The binder covers a surface of a HicB-like antitoxin domain protein from Sulfobacillus that spans several strands, their adjoining loops and a helical face, mixing acidic side chains with hydrophobic patches. The binder is an antibody Fv. All structures and binding effects described here are computed, and none has been measured.

Target sequence: MARYTVIVEKGDGEYFAYVPALPGCTSAGKTPGEALDQIIEAINLTIVYLAEHQIPIPDRVETIAEVEVN

Starting design: VH: QVQLVQSGAEVKKPGASVKVSCKASGYTYTVAYTHWVRQAPGQGLEWMGRINPKYDDIKYAPRLQDRVTMTRDTSTSTVYMELSSLRSEDTAVYYCARGFFIGFSPEYWGQGTTVTVSS VL: DVVMTQSPLSLPVTLGQPASISCKSSQSLDNPYAATQLNWFQQRPGQSPRRLIYEVSNRDSGVPDRFSGSGSGTDFTLKISRVEAEDVGVYYCMQGLRFTLTFGQGTRLEIK

Folding the sequences together gives this model.
Amino acid sequence: MARYTVIVEKGDGEYFAYVPALPGCTSAGKTPGEALDQIIEAINLTIVYLAEHQIPIPDRVETIAEVEVN
Amino acid sequence: QVQLVQSGAEVKKPGASVKVSCKASGYTYTVAYTHWVRQAPGQGLEWMGRINPKYDDIKYAPRLQDRVTMTRDTSTSTVYMELSSLRSEDTAVYYCARGFFIGFSPEYWGQGTTVTVSS
Amino acid sequence: DVVMTQSPLSLPVTLGQPASISCKSSQSLDNPYAATQLNWFQQRPGQSPRRLIYEVSNRDSGVPDRFSGSGSGTDFTLKISRVEAEDVGVYYCMQGLRFTLTFGQGTRLEIK
Repeated sequence: MARYTVIVEKGDGEYFAYVPALPGCTSAGKTPGEALDQIIEAINLTIVYLAEHQIPIPDRVETIAEVEVN
Repeated sequence: QVQLVQSGAEVKKPGASVKVSCKASGYTYTVAYTHWVRQAPGQGLEWMGRINPKYDDIKYAPRLQDRVTMTRDTSTSTVYMELSSLRSEDTAVYYCARGFFIGFSPEYWGQGTTVTVSS
Repeated sequence: DVVMTQSPLSLPVTLGQPASISCKSSQSLDNPYAATQLNWFQQRPGQSPRRLIYEVSNRDSGVPDRFSGSGSGTDFTLKISRVEAEDVGVYYCMQGLRFTLTFGQGTRLEIK
């Protein structure tokens, strides 16, 4: 089971999902849940496409960190 | 190989409506929006809106939102665009287009449907 | 609304010479989370549009390597290193951010 970081952004009354490890992989929805449901399908299709075309699947090493600043 | 096949040419009078179909075949996935784009004679491309083939997620271009309706029939992999209250400036070739994974922008285009609005 | 402005609108070129088309957006197309959705299309006379370049610089399958795209922010360019007779047609840039498409006015490429 692979995990990918997904960023959900609200804009123009819709929600958009982005996958930093797969820059061309995006989705939209009326709710965050709909955008997330659709991005799962998009990620799976992306991975199948990359494999079928012998394109290396990028590492999904994404770290989200919080740091304190002065 | 995705193919988009559109319904045939239409001639309409002002005030009527037109409904254009776009049937997808080949590899098709549900997250790819079908876009409708029109082109008046000698003019550029104008985006009309988009519809998700599975989810209730439709967006119309603001200039057309009062007159355009997009629907779908998932059992036949067909989407429809209906434009009402037709005017002469609606004379155009109407295209459906869909993206594939890489660059969800429209990679596959239908053959176009000519709609002529004349009195 | 994002406005896409192309220049030139008419581009006569001698066979074998380079061609360059500029596309400017009314706002930045940069996205820190996703690839920039700037695309180039070719429309030959009597045909549907054909995508040439997606995400600024990636050529679609079957597109000759004499076509190249570049740019960022608000300024983008399509280049043809050596124009051939089959390149005649109208070229459009298009932004596709948030699945909302906006096209430039088109650039008509002709052989002079």

Numbering is sequential along each chain. Binder residues are marked heavy or light, and unmarked residues belong to the target. Each design is compared with the parent sequence, meaning the best design up to that point.

## Design 1: heavy Y55->G

Following heavy Y55->G, predicted binding is sharply reduced. The CDR-H2 tyrosine rests against Q38 on the helical face, whereas the variant cannot be placed reliably on the target. Glycine removes the ring and may also loosen the loop. The mutation is dropped.

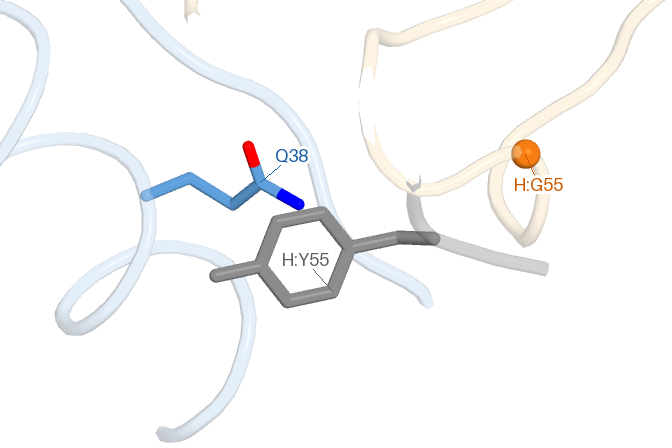
Heavy Y55->G beside Q38, with the old side chain in gray, the new residue in orange and the target in blue. Only one of the repeated predictions is pictured each time, with dashes for its possible hydrogen bonds; the text follows the consensus of the predictions, so the two can differ.

## Design 2: heavy V31->Y, heavy Y55->N, light F99->Y

Together, heavy V31->Y, heavy Y55->N and light F99->Y are expected to lower affinity greatly. In the parent sequence, heavy V31 meets Q38, E41 and A42, heavy Y55 meets Q38, and light F99 lies along T26, S27 and A28. No dependable complex emerges, and the effect cannot be assigned to any one mutation. None is kept.

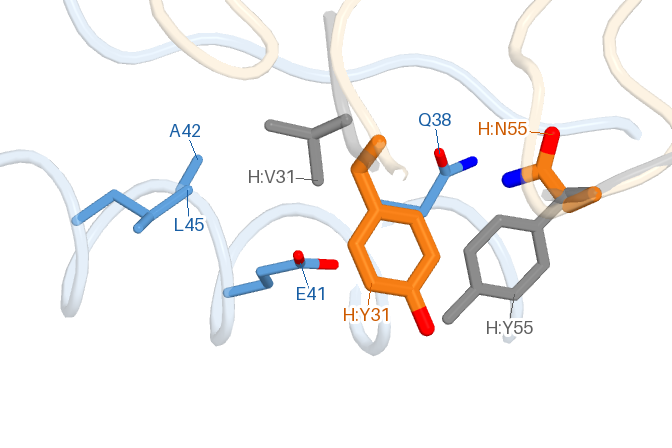
Heavy V31->Y and heavy Y55->N laid onto the parent pose, with Q38, E41, A42 and L45.

## Design 3: heavy N52->H

The main point about heavy N52->H is that it severely weakens the modelled interaction. The CDR-H2 asparagine hydrogen-bonds to Q38, and with histidine the binding mode is uncertain. The larger ring may be unable to reproduce the amide's geometry. Asparagine stays.

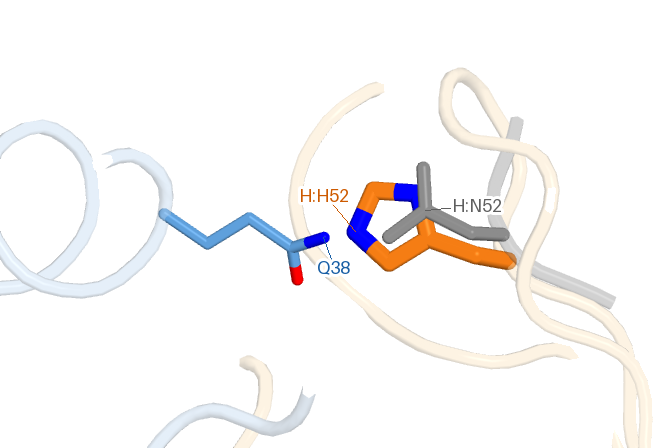
Heavy N52->H beside Q38.

## Design 4: heavy A32->G

In this binder, heavy A32->G boosts predicted binding. The CDR-H1 alanine makes no lasting target contact, but glycine hydrogen-bonds to Q38 through its backbone, and heavy K54 gains a salt bridge with E41. Removing the methyl group plausibly lets the main chain turn toward the helix. This design becomes the parent sequence.

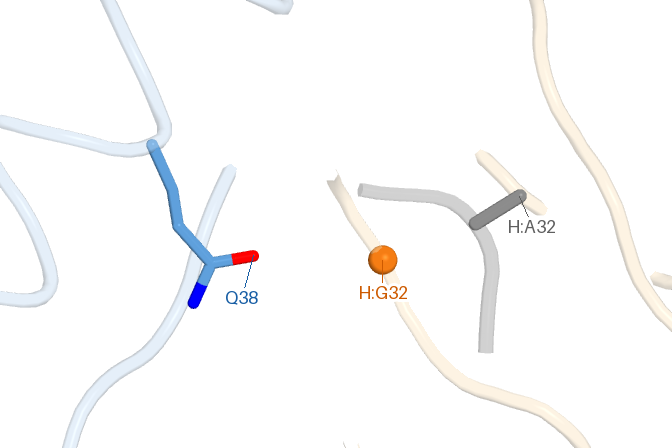
Heavy A32->G beside Q38.

## Design 5: heavy D57->R

Checked in silico, heavy D57->R looks like a large downgrade. The aspartate sits against K30, close to the like-charged E14. Although arginine could in principle pair with E14, the variant finds no convincing placement, perhaps because it puts bulk and positive charge beside K30. It is discarded.

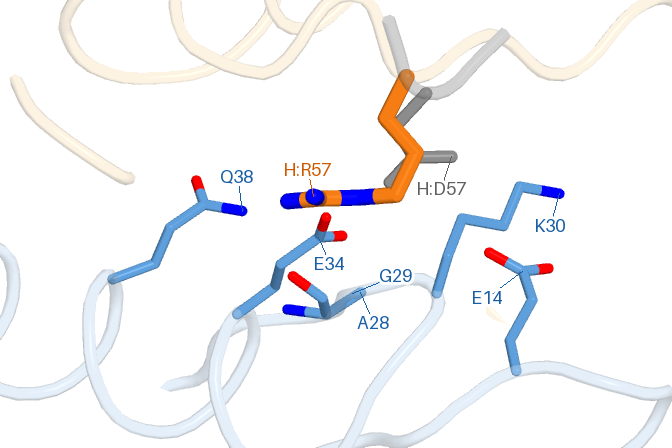
Heavy D57->R laid onto the parent pose, with E14, K30, E34 and nearby target residues.

## Design 6: light A34->V

Following light A34->V, computed binding is reduced. Both residues touch Y18 from CDR-L1. Elsewhere, heavy V31 gains contact with A42 while heavy I102 loses Y49, suggesting that the branched side chain shifts how the Fv sits. Alanine is retained.

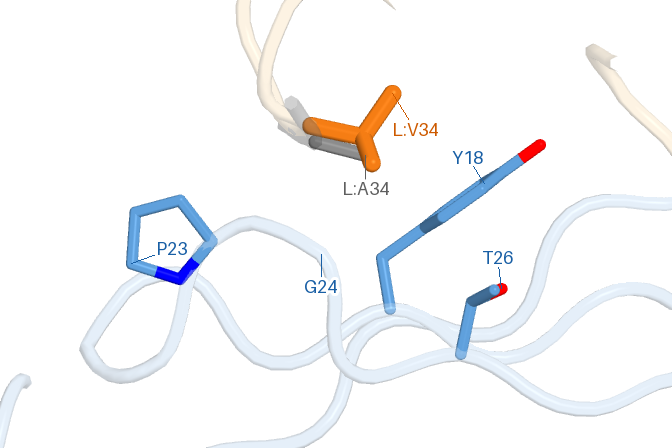
Light A34->V among Y18, P23, G24 and T26.

## Design 7: heavy N52->F

Heavy N52->F is expected to lower affinity steeply. The phenyl ring cannot replace asparagine's hydrogen bond to Q38, and no trustworthy bound structure results. As with histidine, a ring may be too large here. The parent sequence stands.

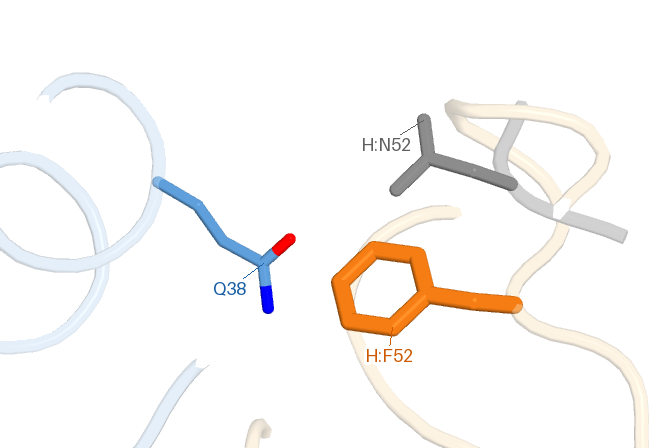
Heavy N52->F beside Q38.

## Design 8: light Y54->E

The notable feature of light Y54->E is that it leaves the predicted interaction about as strong as before. Neither residue at this framework position engages the target consistently, which may explain the tolerance, although heavy I102 loses contact with Y49. The mutation is not adopted.

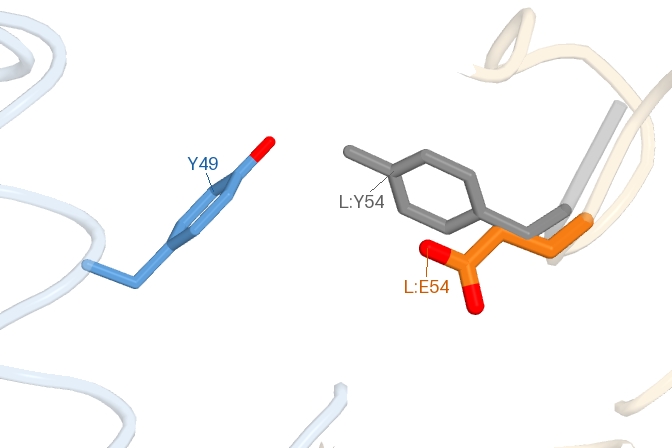
Light Y54->E with Y49.

## Design 9: light Y33->F

In this binder, light Y33->F does not appreciably alter modelled binding. Either ring lies against I7 and Y18, so the hydroxyl appears dispensable. Contacts of heavy F101 with L45 and light F99 with F16 lapse without evident cost. Tyrosine stays.

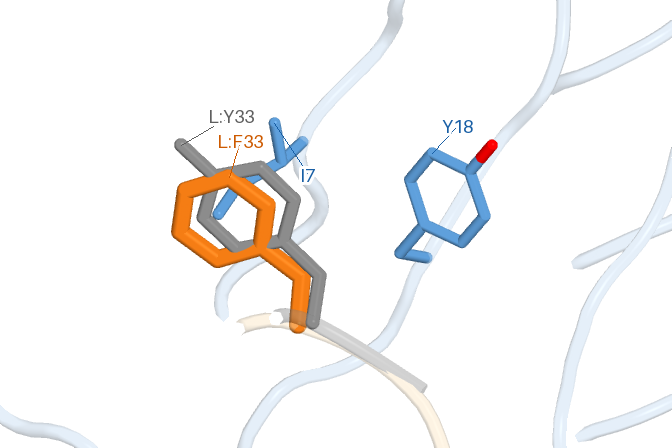
Light Y33->F with I7 and Y18.

## Design 10: light N31->H

Assessed in silico, light N31->H looks like an upgrade. Asparagine only grazes Y18, whereas histidine settles against it. This ring contact may outweigh the loss of the heavy K54 salt bridge to E41 and the backbone hydrogen bond between heavy G103 and G24. The mutation joins heavy A32->G in the parent sequence.

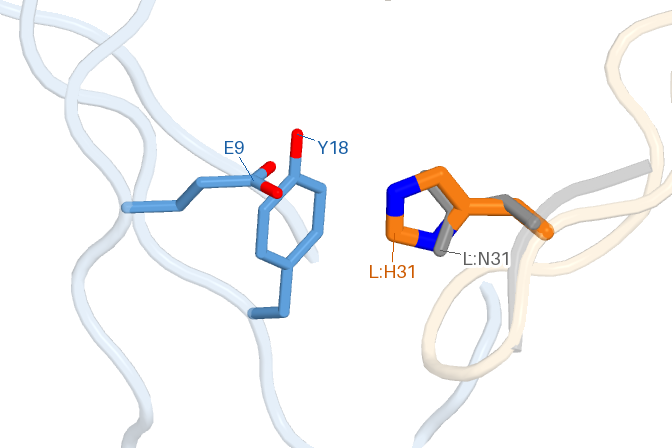
Light N31->H with E9 and Y18.

## Design 11: heavy Y33->F, heavy F101->P, light Y54->W

Following heavy Y33->F, heavy F101->P and light Y54->W, predicted binding is enhanced. Heavy F33 preserves the contact with A28. In CDR-H3, heavy P101 touches only Y49, where phenylalanine also reaches L45 and T46. Light Y54 hydrogen-bonds to Y49 in the current parent sequence, while tryptophan makes no stable contact.

Elsewhere, heavy F100 gains L45, heavy F104 gains A42, and heavy T30 trades a hydrogen bond to E41 for a backbone bond to Q38. Proline may reshape CDR-H3 to the benefit of its neighbours, but the individual contributions are unresolved. All three mutations are carried forward.

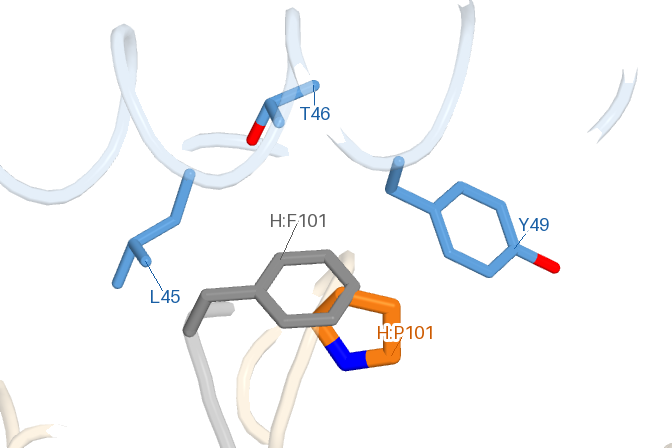
Heavy F101->P with L45, T46 and Y49.

## Design 12: heavy P101->L

Heavy P101->L is expected to leave affinity essentially intact. Leucine gives up proline's contact with Y49 and forms no persistent replacement, so neither that contact nor proline's rigidity seems essential. Proline remains in the parent sequence.

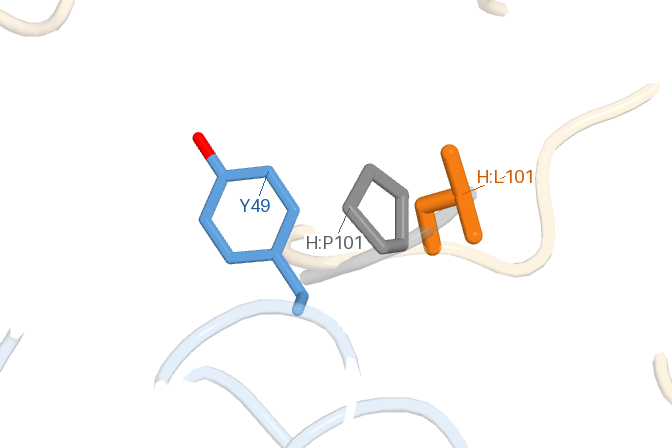
Heavy P101->L with Y49.

## Design 13: heavy D57->E

The point to note about heavy D57->E is that it leaves computed binding strength largely alone. Glutamate stays beside K30 and E14, adds contact with G29 and approaches the acidic E34. Heavy Y29 gains L45, and heavy T30 moves its hydrogen bonding from Q38 to E41, while heavy F104 loses A42 and light R98 loses its salt bridge to D12. These changes may cancel out. Aspartate is retained.

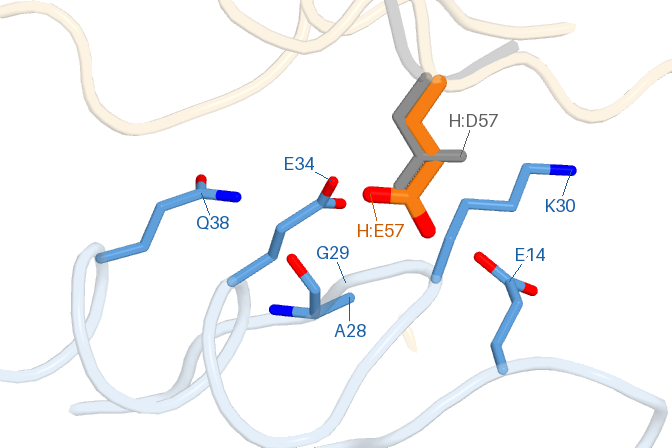
Heavy D57->E with E14, G29, K30, E34 and nearby target residues.

## Design 14: heavy I102->L

In this binder, heavy I102->L makes little difference to predicted binding. Isoleucine contacts G24, T46 and Y49. Leucine keeps only Y49, and heavy F100 loses L45. The contacts do not explain why this thinner packing is tolerated. Isoleucine stays.

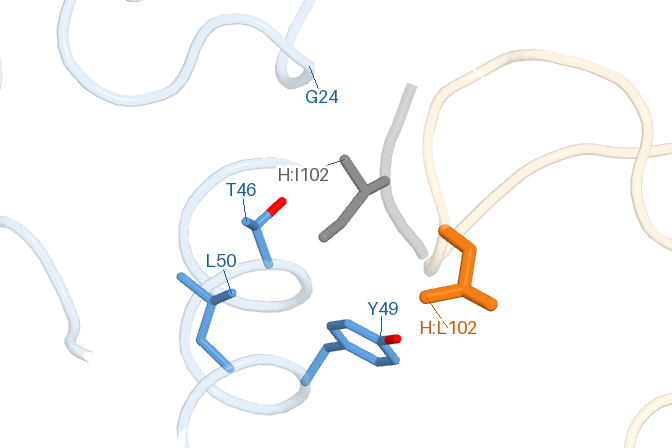
Heavy I102->L with G24, T46, Y49 and L50.

## Design 15: light Y33->F

Checked in silico on the current parent sequence, light Y33->F looks neutral. The ring again covers I7 and Y18 with or without its hydroxyl, and heavy P101 picks up L45. The mutation is not carried forward.

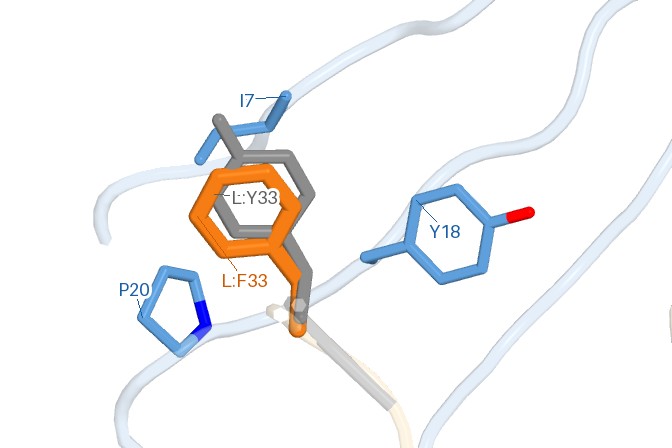
Light Y33->F with I7, Y18 and P20.

## Design 16: heavy N52->T, light A34->F, light A35->L

Following heavy N52->T, light A34->F and light A35->L, modelled binding is greatly reduced. Threonine scarcely reaches Q38, forfeiting asparagine's hydrogen bond. Light F34 adds T26 to the existing Y18 contact, and light L35 still touches P23 but loses the backbone hydrogen bond to it.

Heavy T30 and heavy G32 also lose their bonds to Q38, and heavy I102 leaves Y49, although heavy D57 gains G29. Disrupted hydrogen bonding is a plausible cause, but no single mutation can be blamed. All are dropped.

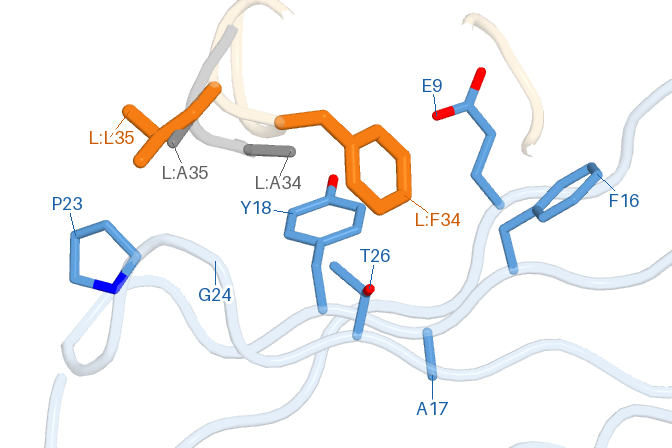
Light A34->F and light A35->L with Y18, P23, T26 and surrounding target residues.

## Design 17: light F99->L

Light F99->L is expected to lower affinity. The CDR-L3 phenylalanine spans T26, S27 and A28, whereas leucine reaches only A28, suggesting that a flat ring covers this strand better. Heavy F104 also loses A42. A new salt bridge from heavy D57 to K30 and contact between heavy P101 and L45 apparently do not compensate. Phenylalanine is retained.

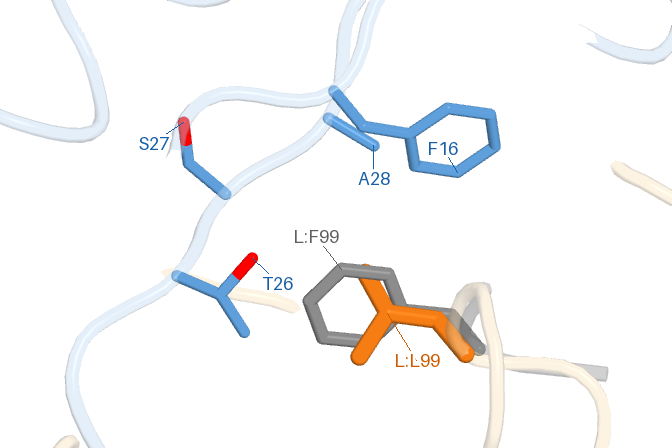
Light F99->L with F16, T26, S27 and A28.

## Overall design and target preferences

Design 11 is the best overall and is predicted to bind far better than the start, with moderate confidence in its modelled interface. It carries heavy A32->G, heavy Y33->F, heavy F101->P, light N31->H and light Y54->W.

Final design: VH: QVQLVQSGAEVKKPGASVKVSCKASGYTYTVGFTHWVRQAPGQGLEWMGRINPKYDDIKYAPRLQDRVTMTRDTSTSTVYMELSSLRSEDTAVYYCARGFPIGFSPEYWGQGTTVTVSS VL: DVVMTQSPLSLPVTLGQPASISCKSSQSLDHPYAATQLNWFQQRPGQSPRRLIWEVSNRDSGVPDRFSGSGSGTDFTLKISRVEAEDVGVYYCMQGLRFTLTFGQGTRLEIK

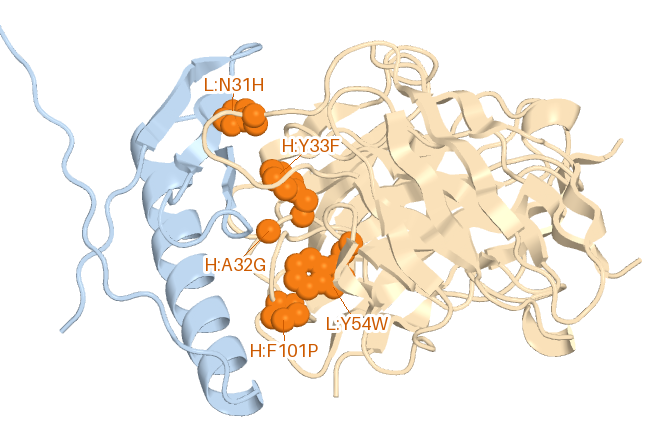
The whole final complex, with the target in pale blue, the binder in pale orange and side chains that differ from the start as orange spheres.

On the helical face, the predictions favor close hydrogen bonding around Q38, supplied by the amide of heavy N52 and the backbones of heavy T30 and heavy G32, with the heavy Y55 ring alongside. Hydrophobic CDR-H3 residues cover A42, L45, T46 and Y49, and leucine is tolerated at heavy 101 or 102.

Across the strands and loops, they favor rings at light 31 and 33 against Y18, small residues at light 34 and 35, and phenylalanine at light 99 over T26 to A28. Basic side chains meet the target's acids in the model, heavy R50 and heavy K59 at E14 and light R98 at E9 and D12, although these positions are not varied. Either acidic residue suits heavy 57 beside K30.

The predictions argue against rings at heavy 52, glycine at heavy 55, arginine at heavy 57, added bulk at light 34 and leucine in place of the ring at light 99.